Scientist: The target is YcgL domain-containing protein EH207_09265, from Pseudomonadota: MFCAIYRSSKRDQTYLYVEKKDDFSRVPEALIKRFGTPHFAMLLPLDGSKKLANADIEKVKQALREEGFYLQVPPPPETLLKTLW

The starting antibody Fv, numbered sequentially along each chain (HC and LC), is: VH: QVQLVQSGAEVKKPGASVKVSCKASGYTSDDSIMNWMRQAPGQGLEWMGWIREWIGYTKYADKFQGRVTFTLDTSISTAYMELSRLRSDDTAVYYCARDNQYDDAIDYWGQGTLVTVSS VL: DVVMTQSPLSLPVTLGQPASISCRSSQSVVTSSGNLYLHWYLQKPGQSPQLLIYKASNRASGVPDRFSGSGSGTDFTLKISRVEAEDVGVYYCMQYFQRPLTFGQGTKLEIK

Here is the predicted structure of the unmutated complex.
């Protein structure tokens, strides 16, 4: 099983995962506006054979099943929740 | 600073509905998720579901599906939770709480809204 | 649903002494990438919950270093090295691994 990954035209290091290539029917229109024109990047196998640098494959699969998409944003600075407030 | 300010306590009869508001300030809601939880008196916390603040996309816990509705009024930065067909066991404090999407953590909670359902 | 079980449910402690709270999940809340989707909250009397520890071991901003979290898989522990009066309240573990999000029953920490 594979998913399709697209790079954002408006935000660096921002990727959108969908269940099927070129099928954005489960992606909210407001999200597409902020994401911009999707640029196809790759097909990703969902069998766990590839390790994702900035995403958890189990959370990706969960989001694809439950919502129909997964949005990967750039990792925040190393001072994540330790400095949230 | 982040603040979530909820509407005041309510007393309802069985069969009625209640609508709790949660006004957000101190952050932009770009990717924010608002969660709703409740806590019956002397009991633990129970997740009811969430809404993505900027697009209105909702997910409800199965237990509440069909009785709960989450909505937004983005013009006043306010989220709403409406629970219908109230029963006495819906008596609880209801919380809104912000989800930090970057670390998948709920980091800020409203002050809570007591809803009492009594006949 | 992932069932979260805390022990003890009631924890009387003498001021200045250590305290330890256990949380066990009915299934692993750790993903294959090693992320730990287990968080700890404190609900002080009359207040809403506040985040203490996220992803098992990371203190939220402003949380004193006497609080620490550890564990993996299904077994997690919150420790307070020296209990202070402000630490009184109910402690909850919560899993963010899958929906519905679920909480432990709570552990009420009291000063003897």
């Amino acid at each position: 099983m594979f998913c399709a990954i697209y790079r954002s035209s408006k935000r660096d290091q921002t990727y959108l995962y969908v269940e099927k290539k070129d099928d954005f029917s489960r992606v909210p229109e407001a999200l597409i506006k902020r994401f911009g024109t999707p640029h196809f990047a790759m097909l990703l196998p969902l069998d766990g054979s590839k390790k994702l640098a900035n995403a958890d494959i189990e959370k990706v699969k969960q989001a694809l099943r439950e919502e129909g998409f997964y949005l990967q944003v750039p990792p925040p600075p190393e001072t994540l929740l330790k400095t949230l407030w | 600073q982040v603040q979530l300010v909820q509407s005041g306590a309510e007393v309802k009869k069985p069969g009625a509905s209640v609508k709790v508001s949660c006004k957000a300030s101190g952050y932009t809601s770009d990717d924010s998720i608002m969660n709703w939880m409740r806590q019956a008196p002397g009991q633990g916390l129970e997740w009811m579901g969430w809404i993505r603040e900027w697009i209105g996309y909702t997910k409800y816990a199965d237990k509440f599906q069909g009785r709960v509705t989450f909505t937004l009024d983005t013009s006043i930065s306010t989220a709403y939770m409406e629970l219908s067909r109230l029963r006495s066991d819906d008596t609880a404090v209801y919380y809104c709480a912000r989800d930090n999407q970057y670390d998948d953590a709920i980091d800020y909670w409203g002050q809570g809204t007591l809803v009492t359902v009594s006949s | 649903d992932v069932v979260m079980t805390q022990s003890p449910l009631s924890l009387p402690v003498t001021l200045g002494q250590p305290a330890s709270i256990s949380c066990r999940s009915s299934q692993s809340v750790v993903t294959s990438s090693g992320n730990l989707y287990l968080h700890w909250y404190l609900q002080k009397p009359g207040q809403s919950p506040q985040l203490l520890i996220y992803k098992a071991s990371n203190r939220a901003s402003g949380v004193p270093d006497r609080f620490s979290g550890s564990g993996s898989g299904t077994d997690f522990t919150l420790k307070i090295s020296r209990v202070e009066a402000e630490d009184v309240g109910v402690y909850y573990c919560m899993q963010y691994f899958q929906r519905p999000l679920t909480f432990g029953q709570g552990t009420k920490l009291e000063i003897k």

Colleague: All structures and outcomes here are predictions, with no measured affinities behind them.

Scientist: What does HC Y102M+D107E do?

Colleague: It ranks level with the parent, our starting design. The tyrosine in CDR-H3 rests against target V73 and P76, while methionine meets P75 and L81 in a shifted pose, apparently an even trade of nonpolar contacts. Neither acid at HC 107 steadily touches the target.

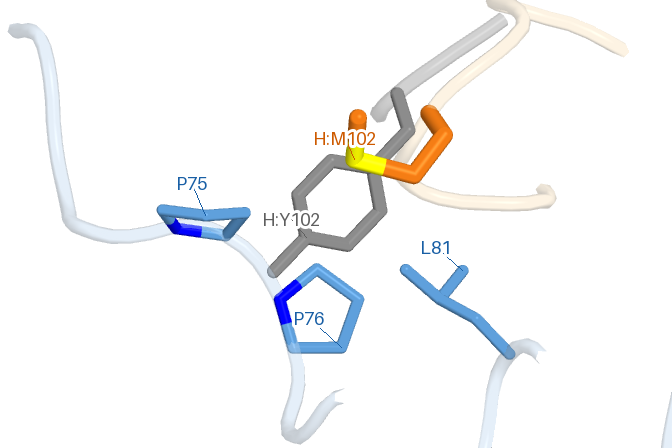
HC Y102M near target P75, P76 and L81, with the parent overlaid on the new pose (old side chain gray, new orange, target residues blue). In every panel, a dashed line is a polar contact in that particular model; a bond that most other predictions lack is treated as absent in the text.

Scientist: And HC Y57H + LC Y37G?

Colleague: That comes out behind in the prediction. HC Y57 lies against target E67 and LC Y37 against target K59. The variant cannot be placed reliably, so I can only infer that shrinking one ring and deleting the other costs useful packing.

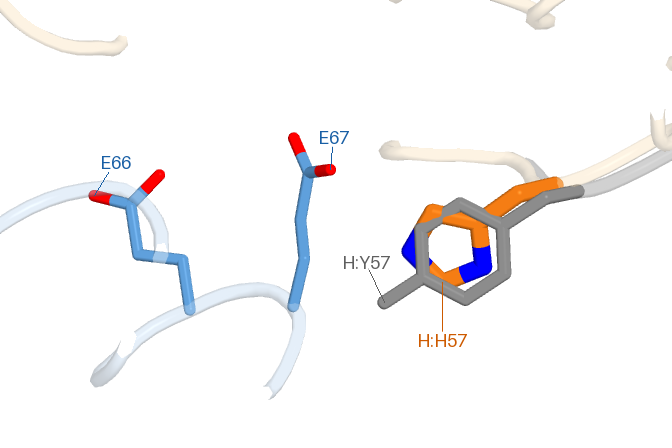
HC Y57H overlaid on the parent's pose, beside target E66 and E67.

Scientist: How about HC D107H + LC Y37W?

Colleague: It ranks higher and becomes the parent. Tryptophan keeps the contact with target K59, perhaps giving the lysine a broader aromatic face, while HC 107 still has no steady partner. Elsewhere, HC Y27 reaches target L80, and HC Q101 hydrogen-bonds to the target backbone at L71 and V73. Either mutation could be responsible.

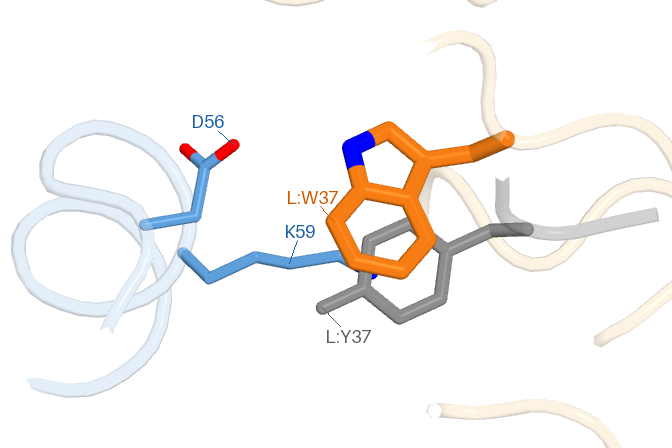
LC Y37W with target D56 and K59.

Scientist: What happens with HC Y102M+D104W+Y108F?

Colleague: The ranking hardly moves. HC W104 gains target K59, and HC F108 settles against target L80 and L81, where tyrosine only grazed L84. But HC M102 keeps just target N54 and P75, giving up V73, P74 and P76. The pose shifts, and gains and losses seem to cancel.

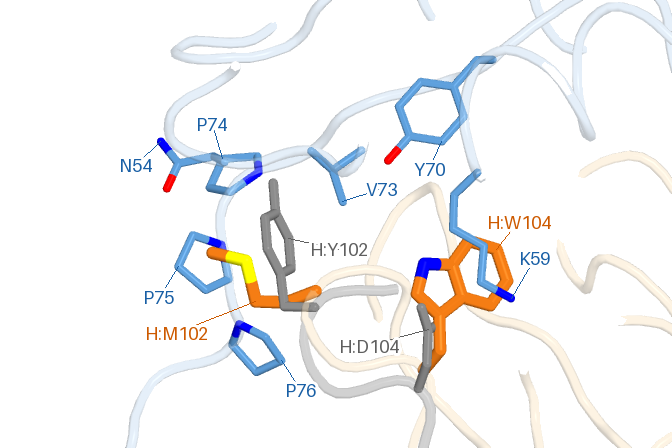
HC Y102M+D104W with target N54, K59, Y70 and V73 through P76.

Scientist: What about LC F97N?

Colleague: It ties with the parent. Both residues hydrogen-bond to target Q62 through their own backbone, which may be why the ring is dispensable. A salt bridge also appears between HC D104 and target K59.

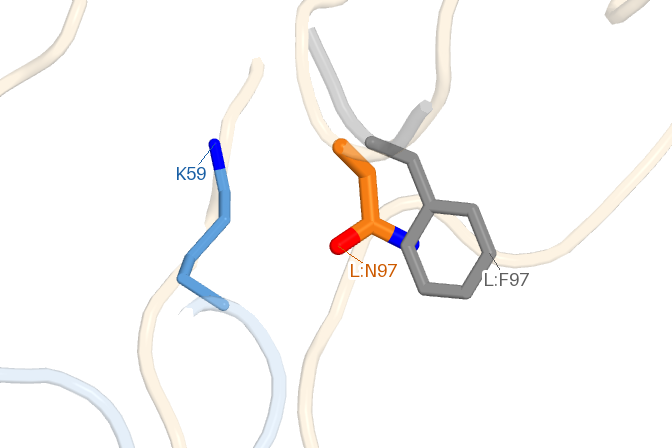
LC F97N near target K59.

Scientist: And HC D30E?

Colleague: There is no real change in rank. Aspartate forms a salt bridge with target R11, whereas the longer glutamate only brushes it, and HC Y102 loses target N54. Neither contact looks essential here.

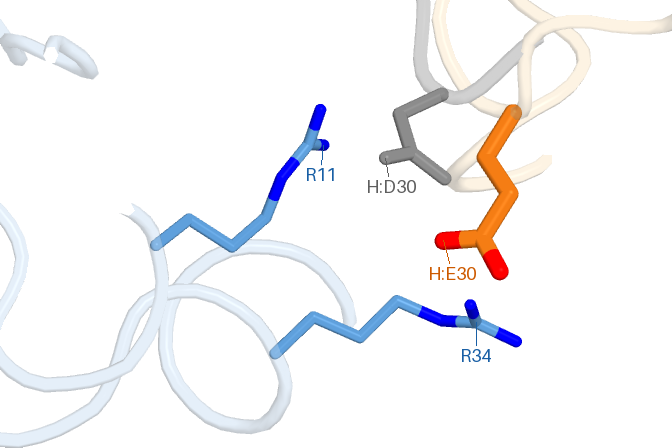
HC D30E near target R11 and R34, with the parent overlaid on the new pose.

Scientist: How does LC Y96H fare?

Colleague: About as well as the parent. Histidine preserves the hydrogen bond from this position's backbone to target K59, a bond that needs no particular side chain.

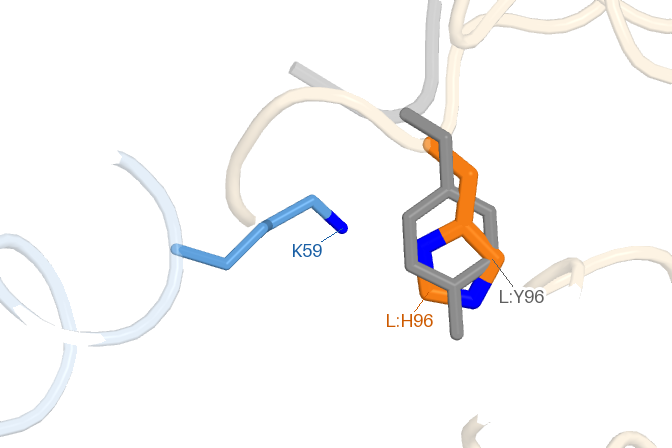
LC Y96H beside target K59.

Scientist: What of HC D31T+R52W+Y57L?

Colleague: It comes out even. HC 31 stays against target V73. HC W52 trades arginine's hydrogen bond to the target's L71 backbone for packing with L31, F69 and L71, but HC L57 lets go of target P28, E67 and F69. New hydrophobic contact in one place may offset its loss in another.

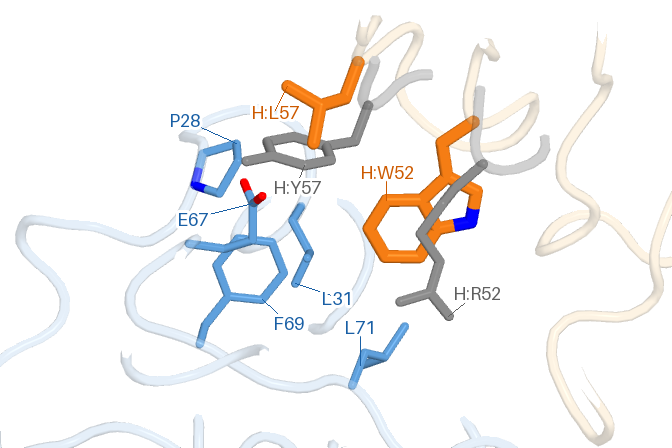
HC R52W+Y57L with target P28, L31, E67, F69 and L71.

Scientist: And LC S33N?

Colleague: The rank holds steady. Asparagine hydrogen-bonds to target D56, which serine scarcely reaches in this parent, while HC Y102 slips off target N54. An added hydrogen bond may gain little when it replaces one to water.

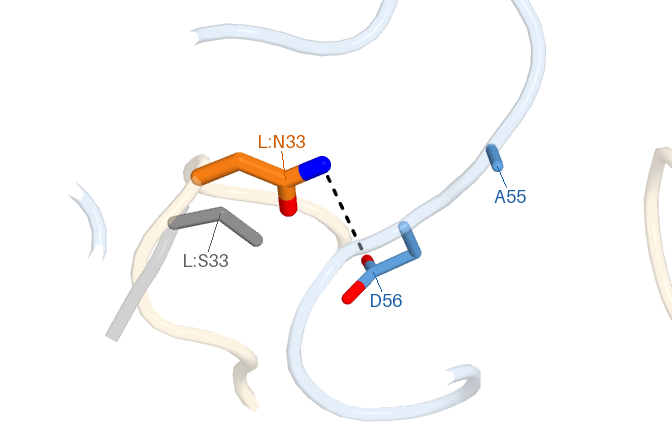
LC S33N next to target A55 and D56.

Scientist: What does LC R99Y do?

Colleague: This variant comes out ahead in the prediction and is carried forward. Arginine forms salt bridges with target E66 and E67, yet tyrosine makes no lasting contact at all. The contacts don't explain the improvement.

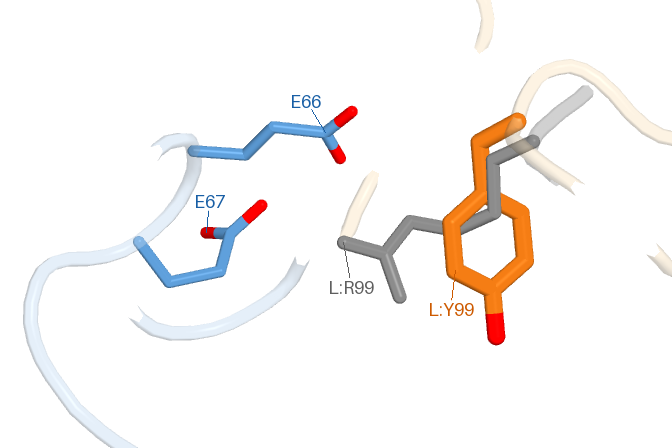
LC R99Y with target E66 and E67.

Scientist: How about LC S33D?

Colleague: It ranks alongside the new parent, so it isn't kept. Serine here hydrogen-bonds to target D56. Aspartate lies against target D56 and I57 and bonds to the I57 backbone, but bringing two negative charges together may cancel that benefit.

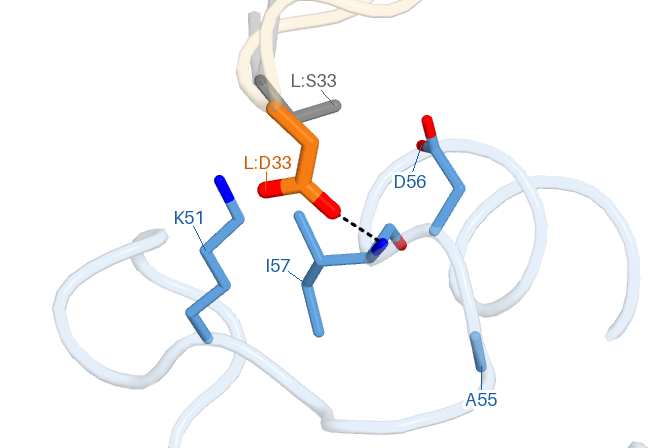
LC S33D among target K51, A55, D56 and I57.

Scientist: And HC D30M+D31Y?

Colleague: That ranks lower. HC M30 cannot keep the salt bridge to target R11, though HC Y31 still touches target V73. The pose shifts, HC W54 loses target L71, and HC Y102 loses its bond to the target's V73 backbone. Earlier variants tolerate glutamate at HC 30 and threonine at HC 31, so the cost may lie in removing both charges or adding bulk.

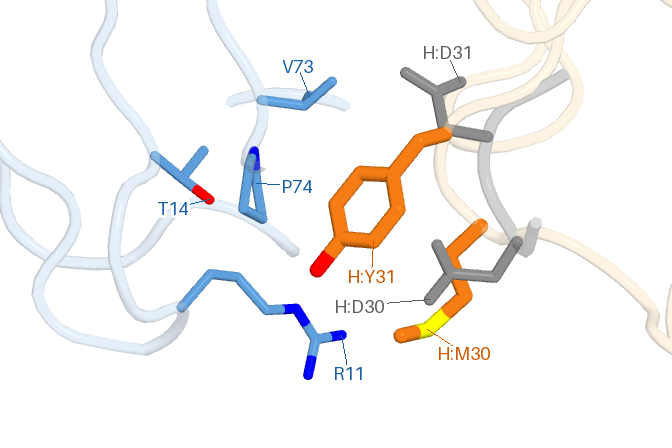
HC D30M+D31Y near target R11, T14, V73 and P74.

Scientist: What happens with HC I55L+Y57F + LC T31S?

Colleague: It comes out far behind in the prediction. In the parent, HC I55 nestles against target L31 and L71. HC Y57 touches target P28 and F69 and hydrogen-bonds to E67, while LC T31 bonds to target D56 and touches E58. The variant has no trustworthy pose, so altered branching, a lost hydroxyl and a lost methyl all remain possible causes.

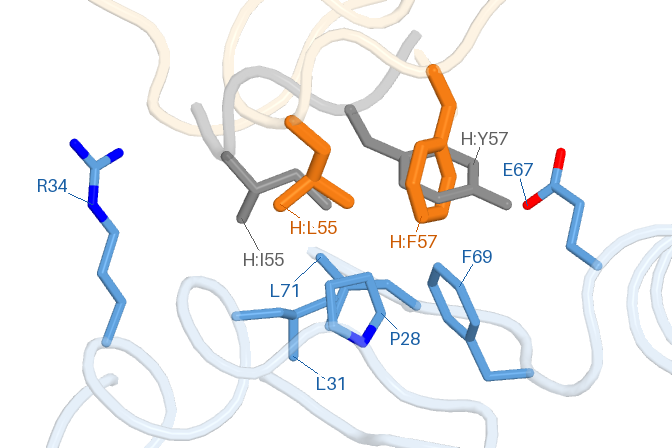
HC I55L+Y57F with target P28, L31, R34, E67, F69 and L71.

Scientist: What about HC R52K+W54L + LC S33D?

Colleague: It ranks higher, and all three mutations join the parent. HC K52 swaps arginine's contacts with target L71 for a salt bridge to E67. HC W54 spans target R11, T14, R34, L71 and V73, whereas the smaller leucine sits against L31 and R34. The pose shifts, and HC D30 gains a salt bridge to target R34, though hydrogen bonds to the target's V73 backbone are lost. LC D33 repeats the contacts that make no difference alone, suggesting that the CDR-H2 pair or the combination matters.

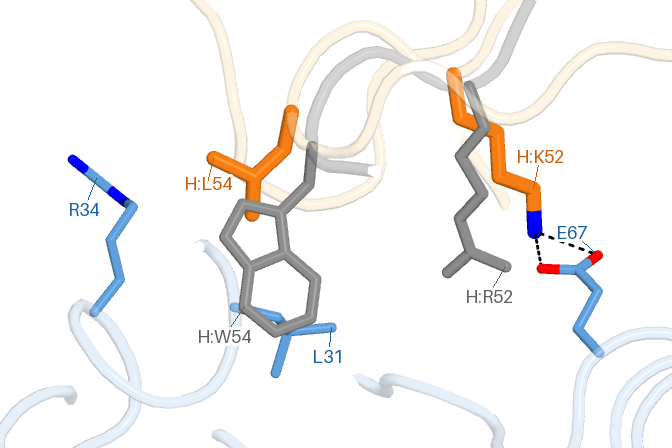
HC R52K+W54L near target L31, R34 and E67, with the parent overlaid on the new pose.

Scientist: And HC H107Y + LC W37N+L101P?

Colleague: This one ranks far lower. HC 107 touches target L81 either way, and neither residue at LC 101 has a steady target partner. LC W37 covers target D56 and K59, but asparagine only skims D56, while LC T31 and LC S32 lose target D56 and E58 respectively. Removing the large ring plausibly loosens CDR-L1's fit, although proline could also distort CDR-L3.

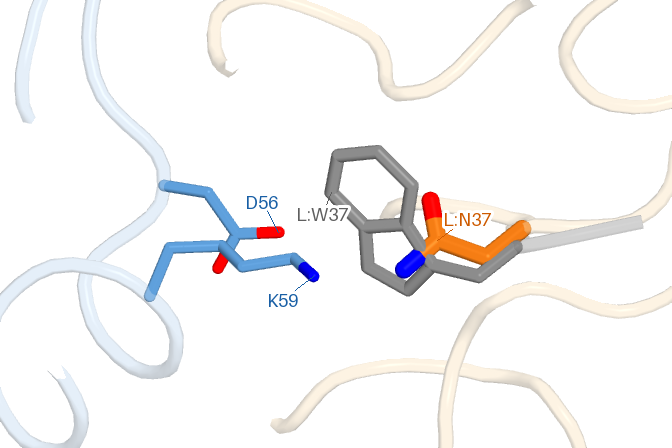
LC W37N beside target D56 and K59.

Scientist: Which design is best overall?

Colleague: The one carrying HC R52K+W54L+D107H and LC S33D+Y37W+R99Y. It ranks far above the start, with moderate confidence in its predicted interface: VH: QVQLVQSGAEVKKPGASVKVSCKASGYTSDDSIMNWMRQAPGQGLEWMGWIKELIGYTKYADKFQGRVTFTLDTSISTAYMELSRLRSDDTAVYYCARDNQYDDAIHYWGQGTLVTVSS VL: DVVMTQSPLSLPVTLGQPASISCRSSQSVVTSDGNLWLHWYLQKPGQSPQLLIYKASNRASGVPDRFSGSGSGTDFTLKISRVEAEDVGVYYCMQYFQYPLTFGQGTKLEIK

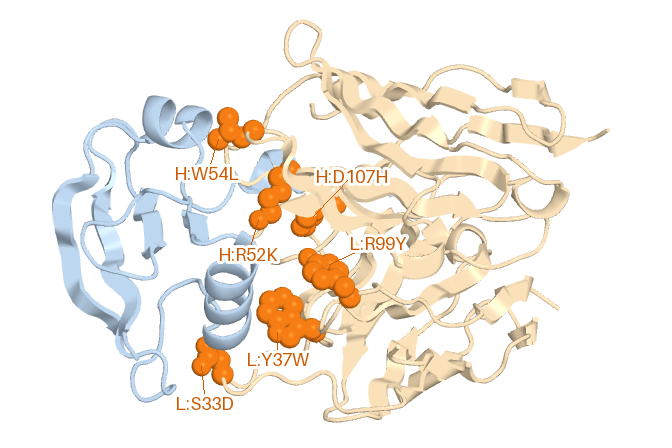
The whole final complex, with the target pale blue, the binder pale orange and side chains that differ from the start as orange spheres.

Scientist: So what does this target want from a binder?

Colleague: The predictions favor a large aromatic at LC 37 against target D56 and K59, with small polar residues at LC 31, 32 and 35 hydrogen-bonding to target D56 and E58. In CDR-H2, they favor aliphatic residues at HC 54 and 55 and tyrosine at HC 57, together covering target P28, L31 and F69. Complementary charges surround these patches: HC D30 meets target R11 and R34, HC K52 and HC K59 meet target E67 and E66, and HC D104 meets target K59.

Rings at HC 27, 102, 107 and 108 line the target's prolines and leucines from P75 to L81, and the LC framework cradles target W85. LC 96 and 97 each tolerate a different side chain, and tyrosine is preferred to arginine at LC 99.

The predictions argue against tiny or small polar residues at LC 37, replacing both acids at HC 30 and 31 with bulky neutral residues, and combining conservative changes at HC 55, HC 57 and LC 31. Each warning comes from variants with several mutations, so no single one can take the blame.